# Fitting an antibody Fv to a winged helix-turn-helix domain

The surface covered by the antibody consists of one face of a helix, the loop that follows it, a tryptophan and a stretch near the C-terminus. It belongs to a winged helix-turn-helix domain-containing protein from Pseudomonadota. All structures and binding effects described here are computed, and none is measured.

Target sequence: MGNSKQSKCYNISLTAQRSRILSWLSEGKTLTTFQARNKLEIMHPSGRVLELRQRGWNIKTDWTTELSPEGVAHRVAKYFLAGGRNDA

Starting Fv: VH: QVQLVESGGGSVQPGRSLRLSCEASGFTLSSYSMHWVRQPPGKGLEWVSSINPSGSSTAYADSVKGRFTISRDNARNSLYLQMNSLRLEDTAFYYCAKSLEPTRRFAILIEYWGQGTLVTVSS VL: QSVLTQPPSASGTPGQRVTISCSGSSSISDGNNRYWYQQLPGTAPKLLIYRNSERPSGVPDRFSGSRSGTSASLAISGLRSEDEADYYCAAVDFSRNIALVFGTGTKVTVL

Backbone model:
Amino acid sequence: MGNSKQSKCYNISLTAQRSRILSWLSEGKTLTTFQARNKLEIMHPSGRVLELRQRGWNIKTDWTTELSPEGVAHRVAKYFLAGGRNDA
Amino acid sequence: QVQLVESGGGSVQPGRSLRLSCEASGFTLSSYSMHWVRQPPGKGLEWVSSINPSGSSTAYADSVKGRFTISRDNARNSLYLQMNSLRLEDTAFYYCAKSLEPTRRFAILIEYWGQGTLVTVSS
Amino acid sequence: QSVLTQPPSASGTPGQRVTISCSGSSSISDGNNRYWYQQLPGTAPKLLIYRNSERPSGVPDRFSGSRSGTSASLAISGLRSEDEADYYCAAVDFSRNIALVFGTGTKVTVL
């Protein structure tokens, strides 16, 4: 729970999780797996991104290297919105 | 300082066209998404259109889709709204606006607004 | 349409606290960020609150925003005569494509 000190209450529904991702990305930002878990309380962000892609959202993945707290390098997904919906 | 100056408003009959311009200064236009928002006199705000920094991606409200076209000319620091097939309900003040943070990507958050230009559609 | 509904008016005397609600319709998820704009009479709107509760530089801390579920609230503490304005919430509607939606607006009157 990355935001427990602010007494935030996140809806755990899949619809709310997908909306949190879209809201983040629509502000011109990129989203890593770490940010999705800690800022948006989404435990399985790759699944939510897959669902959004299936619904026509043009979300791309770039891979980046980040250090774990122990200092070990890992490849992590970095999502971004490449355009609007592809259904038009 | 940031300035957005709209022009091109006026009175026209239904079915006609107008082109609005917005001249930007005090910031690097090519780093920001840009927007048009309208407000009928005495009424609330209605988002019209947005365009990403390069001009490659646009978004429109359903009420104007197919009739209005947003475009930009970054070399001239200008934003445009081509308004075709105008209707009575298009009567409004039209505001040019810029996003809050620089990014190459589409950004919907509006920070700074111009003072608007009035478009009146009447018979 | 009224995707984001606000009371049409609110009022208070100087020094009071005024709150303005913003209720989202079914097309607005509780995951969507809320933004607030102030429009002083005869002027263009000004960004007051972004990302539910963040204040831009230059906005006094007596303005605060919050969100609970599909509803959001703007509070004005220590009401002043210069706060007499129209206030609009805004959010993105993702139900079909990206669309910015403004609330119905609230006129705040200082008595």
């Amino acid at each position: 729970m990355g935001n427990s000190k602010q007494s935030k209450c996140y809806n755990i529904s899949l619809t709310a999780q997908r909306s949190r991702i879209l809201s983040w990305l629509s502000e011109g930002k990129t989203l890593t797996t770490f940010q999705a878990r800690n800022k948006l309380e989404i435990m399985h962000p790759s699944g939510r991104v897959l669902e959004l892609r299936q619904r026509g959202w043009n979300i791309k993945t770039d891979w980046t290297t980040e250090l774990s707290p122990e200092g070990v390098a890992h490849r992590v997904a970095k999502y971004f919105l490449a355009g609007g919906r592809n259904d038009a | 300082q940031v300035q957005l100056v709209e022009s091109g408003g006026g009175s026209v009959q239904p079915g006609r066209s107008l082109r609005l311009s917005c001249e930007a200064s005090g910031f690097t236009l090519s780093s920001y998404s840009m927007h048009w928002v309208r407000q009928p006199p005495g009424k609330g705000l209605e988002w019209v259109s947005s365009i990403n920094p390069s001009g490659s991606s646009t978004a429109y409200a359903d009420s104007v889709k197919g009739r209005f076209t947003i475009s930009r000319d970054n070399a001239r620091n200008s934003l445009y709204l081509q308004m075709n097939s105008l209707r009575l309900e298009d009567t409004a003040f039209y505001y040019c606006a810029k996003s809050l943070e620089p990014t190459r990507r589409f950004a919907i958050l509006i920070e700074y607004w111009g003072q608007g230009t009035l478009v009146t559609v009447s018979s | 349409q009224s995707v984001l509904t606000q009371p049409p008016s609110a009022s208070g005397t100087p020094g009071q606290r005024v709150t303005i609600s913003c209720s989202g319709s079914s097309s607005i998820s509780d995951g969507n960020n809320r933004y607030w704009y102030q429009q002083l009479p005869g002027t263009a709107p000004k960004l007051l609150i972004y990302r539910n509760s963040e204040r831009p530089s230059g906005v006094p801390d007596r303005f605060s925003g919050s969100r609970s579920g599909t509803s959001a609230s703007l509070a004005i503490s220590g009401l002043r005569s210069e706060d007499e304005a129209d206030y609009y919430c805004a959010a993105v509607d993702f139900s079909r494509n990206i669309a910015l939606v403004f609330g119905t607006g609230t006129k705040v009157t200082v008595l």

Binder residues carry the prefix H: (heavy chain) or L: (light chain), target residues carry none, and numbering is sequential along each chain. At the start, CDR-H3 lies along Ser26, Glu27 and Gly28, while the light chain meets the helix, Trp57 and Arg85. Each variant is made from, and compared with, the parent sequence, meaning the best design so far.

## 1. L:R51K

L:Arg51, in CDR-L2, rests against Glu27 and forms a salt bridge with it, close to the like charge of Lys29. Once lysine takes its place, the binder is predicted to grip the target more loosely than the parent does.

Lysine keeps the same contacts. In CDR-L3, L:Phe94 trades Ser26 for Ser19, and L:Ile98 reaches Gly84. These shifts do not clearly explain the loss, but conserving charge evidently does not guarantee the same fit. Arginine stays.

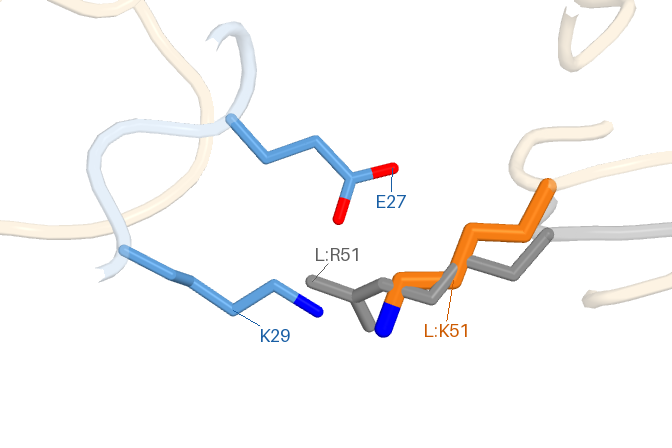
L:R51K beside Glu27 and Lys29, with the old side chain gray, the new one orange and target residues blue, as in every close-up. In every panel, a dashed line is a polar contact in that particular model; the text goes by what most predictions agree on, which may be fewer bonds.

## 2. H:A107V

H:Ala107, in CDR-H3, sits against Glu27 at the end of the helix. The valine variant is likely a looser binder than the parent.

Valine touches Gly28 as well, and hydrogen bonds appear to the backbone of Leu81, Ala82 and Gly84. However, H:Thr103 loses its hydrogen bond to Gly28, and H:Ile108 no longer packs against Ser26. The branched, nonpolar side chain may displace the loop, and it is not kept.

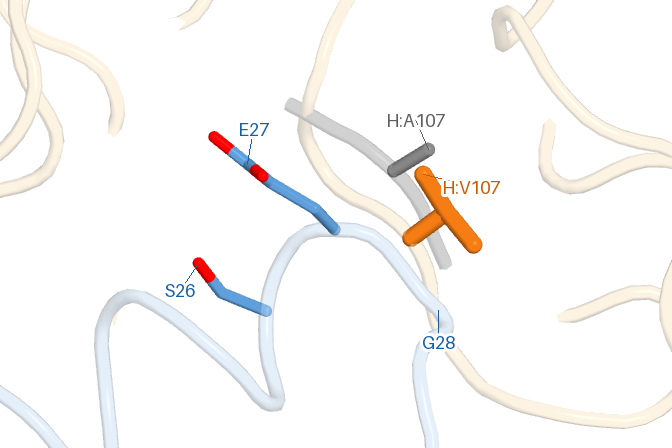
H:A107V with Ser26, Glu27 and Gly28.

## 3. H:A107F

The same alanine, against Glu27, now becomes phenylalanine. Predicted binding falls sharply.

The ring still touches Glu27, but H:Ile108 loses its packing against Ser26, and the backbone of L:Asn33 loses its hydrogen bond to Ser23. A large hydrophobic group probably makes a poor neighbor for the carboxylate and disturbs both chains. The parent keeps alanine.

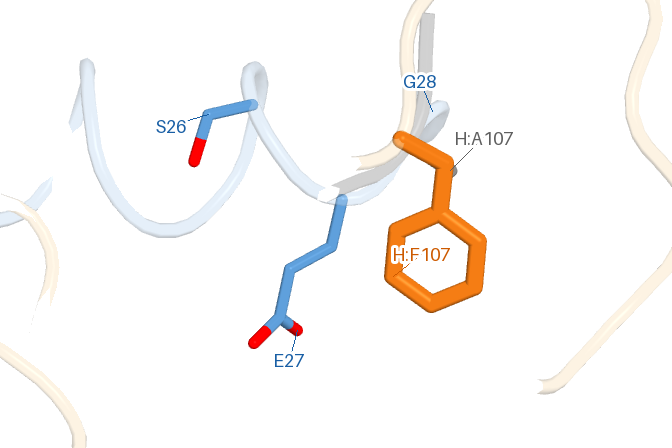
H:A107F with Ser26, Glu27 and Gly28.

## 4. L:G31D

L:Gly31, in CDR-L1, only grazes Ala16, Ser19, Arg20 and Ser23. When aspartate is introduced, the complex is predicted to be weaker.

The loss comes despite a new salt bridge from L:Asp31 to Arg20 and another from H:Lys65 to Asp87. Exposed ion pairs often barely repay the cost of shedding water, and the loop may need glycine's flexibility, though the contacts establish neither explanation. Glycine is retained.

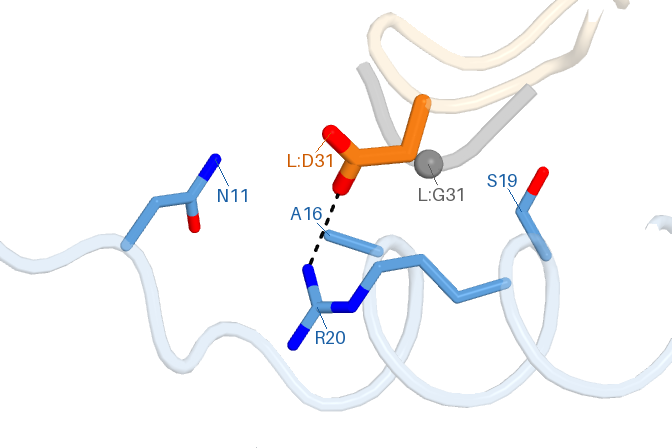
L:G31D with Asn11, Ala16, Ser19 and Arg20.

## 5. H:S57F/H:R105Y/H:I108F

H:Ser57, in CDR-H2, scarcely reaches Gly83. In CDR-H3, H:Arg105 lies against Gly28 and Phe80, while H:Ile108 packs against Ser26 and shares a backbone hydrogen bond with it. With all three replaced, the binder is expected to hold the target more tightly.

H:Phe57 covers Gly83 and Gly84, and H:Tyr105 adds Thr30 to the old contacts. H:Phe108 keeps the backbone bond, although its packing against Ser26 lapses in this model, and H:Thr103 settles against Gly28. Glycines leave the backbone exposed, which may suit flat rings, but no single substitution can be credited. This variant becomes the parent sequence.

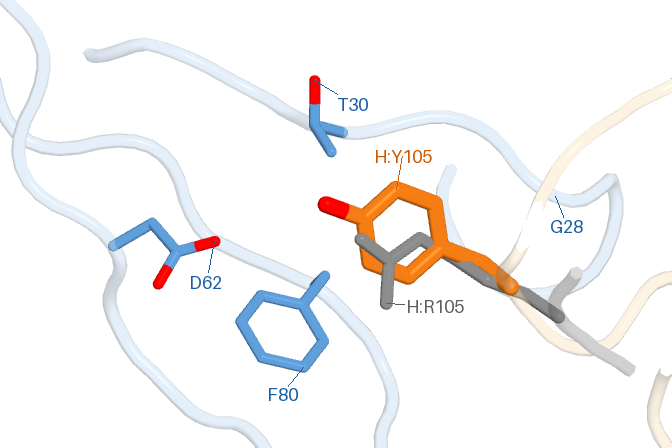
H:R105Y with Gly28, Thr30, Asp62 and Phe80.

## 6. L:R51G

This substitution removes the arginine side chain that pairs with Glu27 near Lys29. The variant is likely on par with the parent.

Glycine hardly contacts Glu27, so the salt bridge appears dispensable in this parent. Its loss may be offset by relief from the repulsion of Lys29, whereas the lysine variant kept both interactions. With no gain, arginine remains.

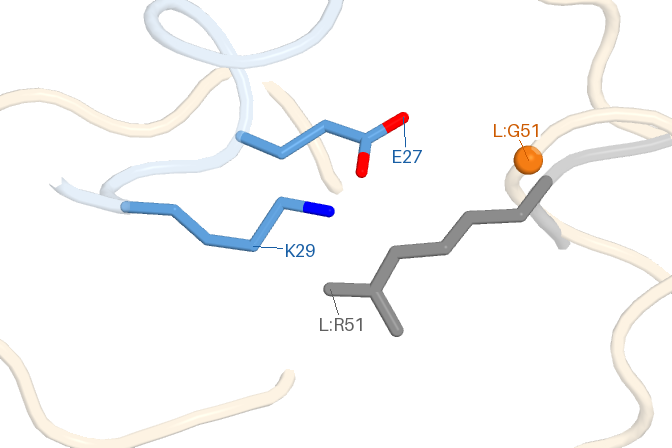
L:R51G with Glu27 and Lys29.

## 7. H:Y105F/H:A107I/L:S29I

H:Tyr105 lies across Gly28, Thr30 and Phe80, H:Ala107 touches Glu27, and L:Ser29 in CDR-L1 has a hydrogen bond to Ser19. Predicted binding drops steeply when all three are substituted.

The complex cannot be modelled with confidence, so the new contacts are unknown. Isoleucine at H:107 is a suspect, given the valine and phenylalanine results, but the two lost hydroxyl groups could also matter. None of the substitutions is kept.

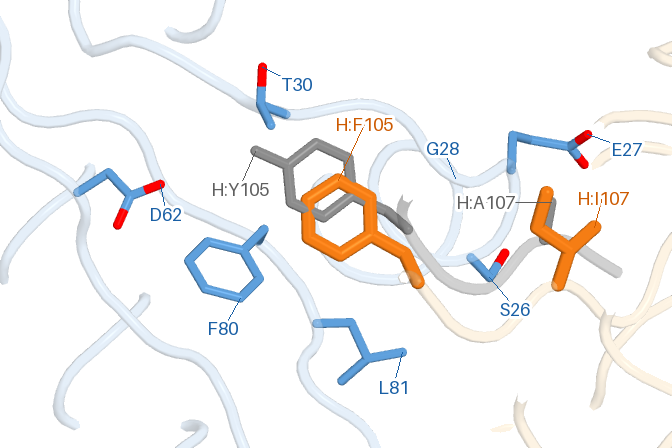
H:Y105F and H:A107I with Ser26, Glu27, Gly28, Thr30, Asp62, Phe80 and Leu81.

## 8. H:F57L/H:T103H/L:N33I

H:Phe57 covers Gly83 and Gly84, and H:Thr103 both touches Gly28 and hydrogen-bonds to its backbone. L:Asn33, in CDR-L1, bonds to Glu27 and, through its own backbone, to Ser23. When these substitutions are introduced, the computed complex is much weaker.

No reliable binding arrangement emerges. An isoleucine side chain cannot donate a hydrogen bond to Glu27, histidine may not fit where threonine does, and leucine lacks a flat ring. Their effects cannot be separated, and the parent is unchanged.

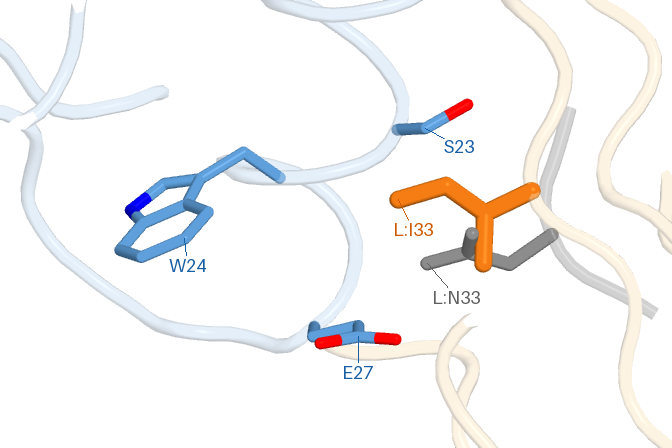
L:N33I with Ser23, Trp24 and Glu27.

## 9. H:Y105V

Here the tyrosine spanning Gly28, Thr30 and Phe80 is substituted alone. Once it becomes valine, the predicted grip loosens.

Valine touches Gly28 and Phe80 but falls short of Thr30. Its neighbors also suffer: H:Arg104 loses a salt bridge with Asp62, and H:Phe106 loses its backbone hydrogen bond with Gly28. Tyrosine may therefore brace the loop as well as cover the target, and it stays.

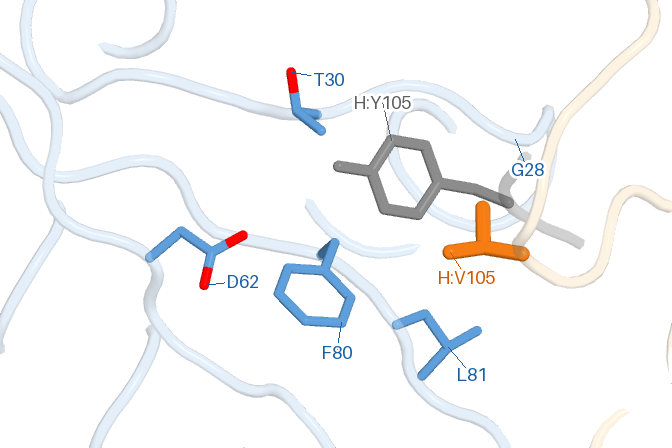
H:Y105V with Gly28, Thr30, Asp62, Phe80 and Leu81.

## 10. H:A107S

This substitution adds a hydroxyl group to the alanine beside Glu27. The variant is likely a tighter binder than the parent.

Serine rests against Glu27 as alanine does, with no new hydrogen bond, so the contacts alone do not account for the gain. A polar group plausibly suits the edge of a carboxylate better than the nonpolar side chains tried here. Serine enters the parent sequence.

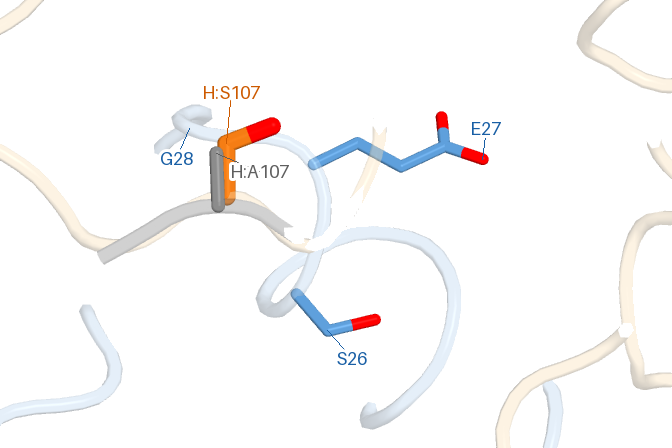
H:A107S with Ser26, Glu27 and Gly28.

## 11. L:R96D

In the current parent, L:Arg96 of CDR-L3 only brushes Trp57 and Arg85. Reversing its charge leaves predicted binding about where it was.

Aspartate bonds to Arg85 through its own backbone and forms no salt bridge, while L:Asn97 loses its hydrogen bond to the Arg85 backbone. One bond seems simply to replace another. The substitution is not carried forward.

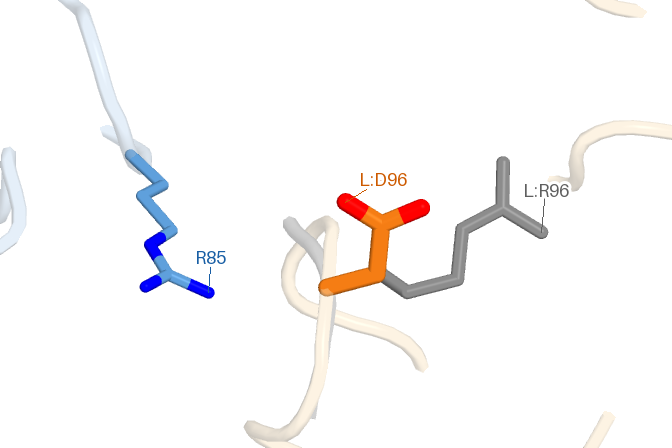
L:R96D with Arg85.

## 12. H:F106I

H:Phe106, in CDR-H3, meets the target through a backbone-to-backbone hydrogen bond with Gly28. When isoleucine is introduced, the complex is predicted to be tighter.

The bond survives, and the new side chain packs against Leu81. Isoleucine probably fits this aliphatic neighbor better than the ring does, and its beta branch may favor an extended backbone suited to pairing with the target. This variant becomes the parent.

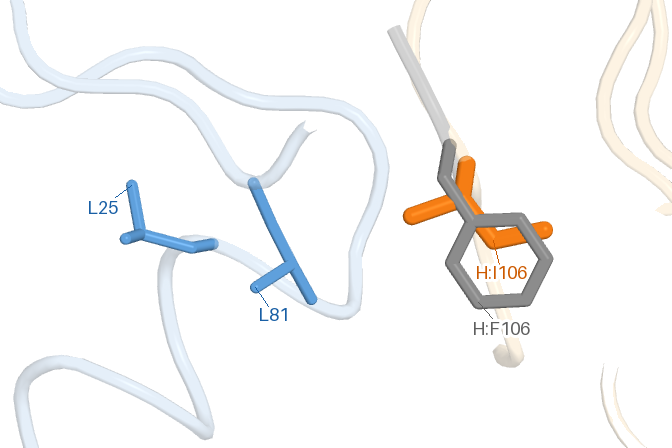
H:F106I with Leu25 and Leu81.

## 13. H:S107H

H:Ser107 lies against Glu27. Once it becomes histidine, the binder is expected to grip about as tightly as the parent does.

Histidine touches Glu27 and Gly28 and hydrogen-bonds to the Glu27 backbone, while L:Asn33 loses its bond to Ser23. Size alone therefore cannot explain the earlier losses at this position. A larger side chain seems acceptable if its polar atoms find a partner. Serine is retained.

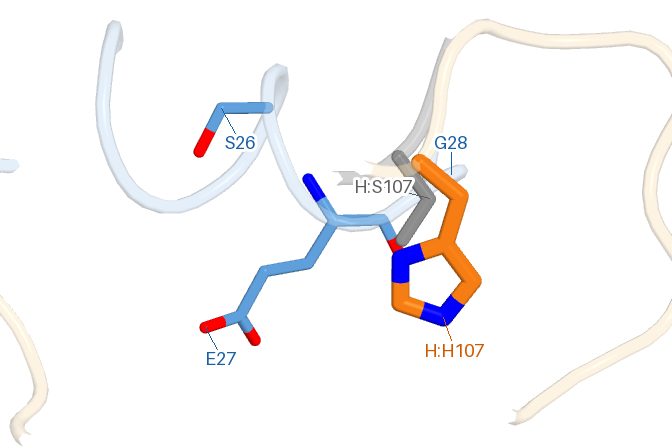
H:S107H with Ser26, Glu27 and Gly28.

## 14. L:N32T

L:Asn32, in CDR-L1, makes only glancing contact with Ser19 and Ser23. The threonine variant likely binds on a level with the parent.

Threonine just skims Ser23. Exchanging one small polar residue for another probably matters little at the rim of the interface, and asparagine stays.

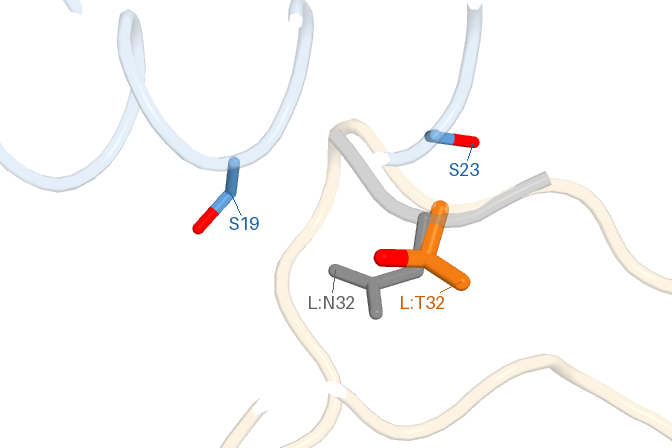
L:N32T with Ser19 and Ser23.

## 15. L:R96Y

In the present parent, the backbone of L:Arg96 forms a hydrogen bond to Arg85. With tyrosine here, predicted binding holds steady.

The same bond persists, and the ring adds no packing. Basic, acidic and aromatic residues fare alike, as one would expect of a contact made by the main chain. The parent is unchanged.

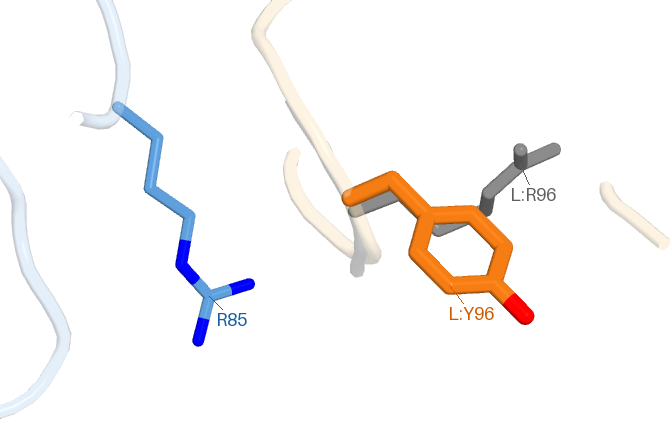
L:R96Y with Arg85.

## 16. L:N32H/L:N33Q/L:F94L

L:Asn32 skirts Ser19 and Ser23, L:Asn33 hydrogen-bonds to Ser23 and Glu27, and L:Phe94 packs against Leu22, Ser23, Ser26 and Trp57. When the three substitutions are introduced, the modelled complex is weaker.

Histidine only grazes Ser19, and glutamine keeps neither hydrogen bond. Leucine retains Leu22 and Trp57 but misses both serines. The lost bonds and reduced packing are both plausible causes, and the variant is not kept.

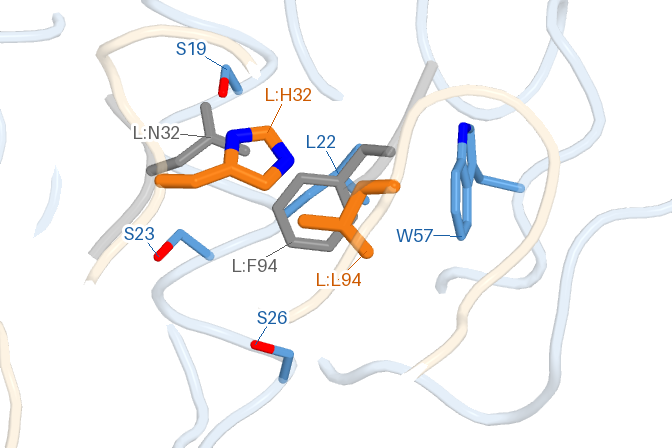
L:F94L and L:N32H with Ser19, Leu22, Ser23, Ser26 and Trp57.

## The resulting design

The best design overall is variant 12, which carries H:S57F/H:R105Y/H:F106I/H:A107S/H:I108F and the original light chain. It is predicted to bind far better than the starting Fv, and its interface is modelled with confidence. In that model, H:Phe57 covers Leu81 through Gly84, and H:Phe108 packs against Ser26.

Final Fv: VH: QVQLVESGGGSVQPGRSLRLSCEASGFTLSSYSMHWVRQPPGKGLEWVSSINPSGSFTAYADSVKGRFTISRDNARNSLYLQMNSLRLEDTAFYYCAKSLEPTRYISFLIEYWGQGTLVTVSS VL: QSVLTQPPSASGTPGQRVTISCSGSSSISDGNNRYWYQQLPGTAPKLLIYRNSERPSGVPDRFSGSRSGTSASLAISGLRSEDEADYYCAAVDFSRNIALVFGTGTKVTVL

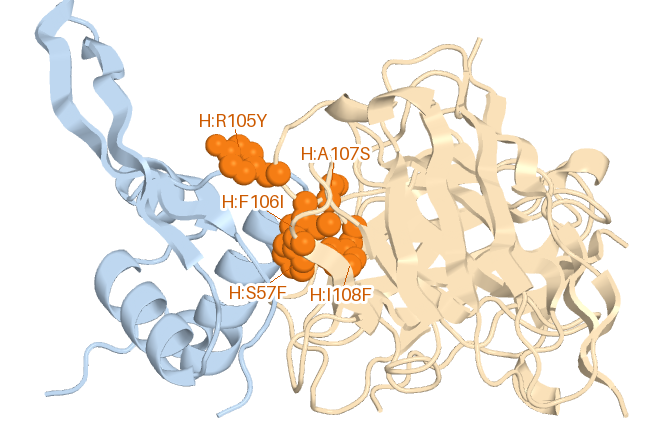
The whole final complex, with the target pale blue, the binder pale orange and the side chains that differ from the start shown as orange spheres.

## What this target wants from a binder

The predictions favor a CDR-H3 that pairs with the target backbone, through H:106 at Gly28 and H:108 at Ser26, supported by H:Thr103 at Gly28 and H:Arg104 at Asp62. Along this loop they favor tyrosine at H:105 across Gly28, Thr30 and Phe80, isoleucine at H:106 against Leu81, and serine or histidine at H:107 beside Glu27. Phenylalanines at H:57 and H:108 belong to the favored combination, although neither is tested alone.

In the light chain, the best model has the hydrogen-bond donors L:Asn33 and L:Tyr35 at Glu27, the ring of L:Phe94 between the helix and Trp57, and L:Ile98 on Trp57. Arg85 is held largely through backbone hydrogen bonds, and L:96 and L:32 tolerate the single substitutions tried.

The predictions argue against nonpolar bulk at H:107, shrinking H:Tyr105 to valine, aspartate at L:31 and lysine at L:51. Replacing L:Asn33 or L:Phe94 also looks risky, though that evidence comes only from combined substitutions. On this surface, the models favor close packing and intact hydrogen bonds over added salt bridges.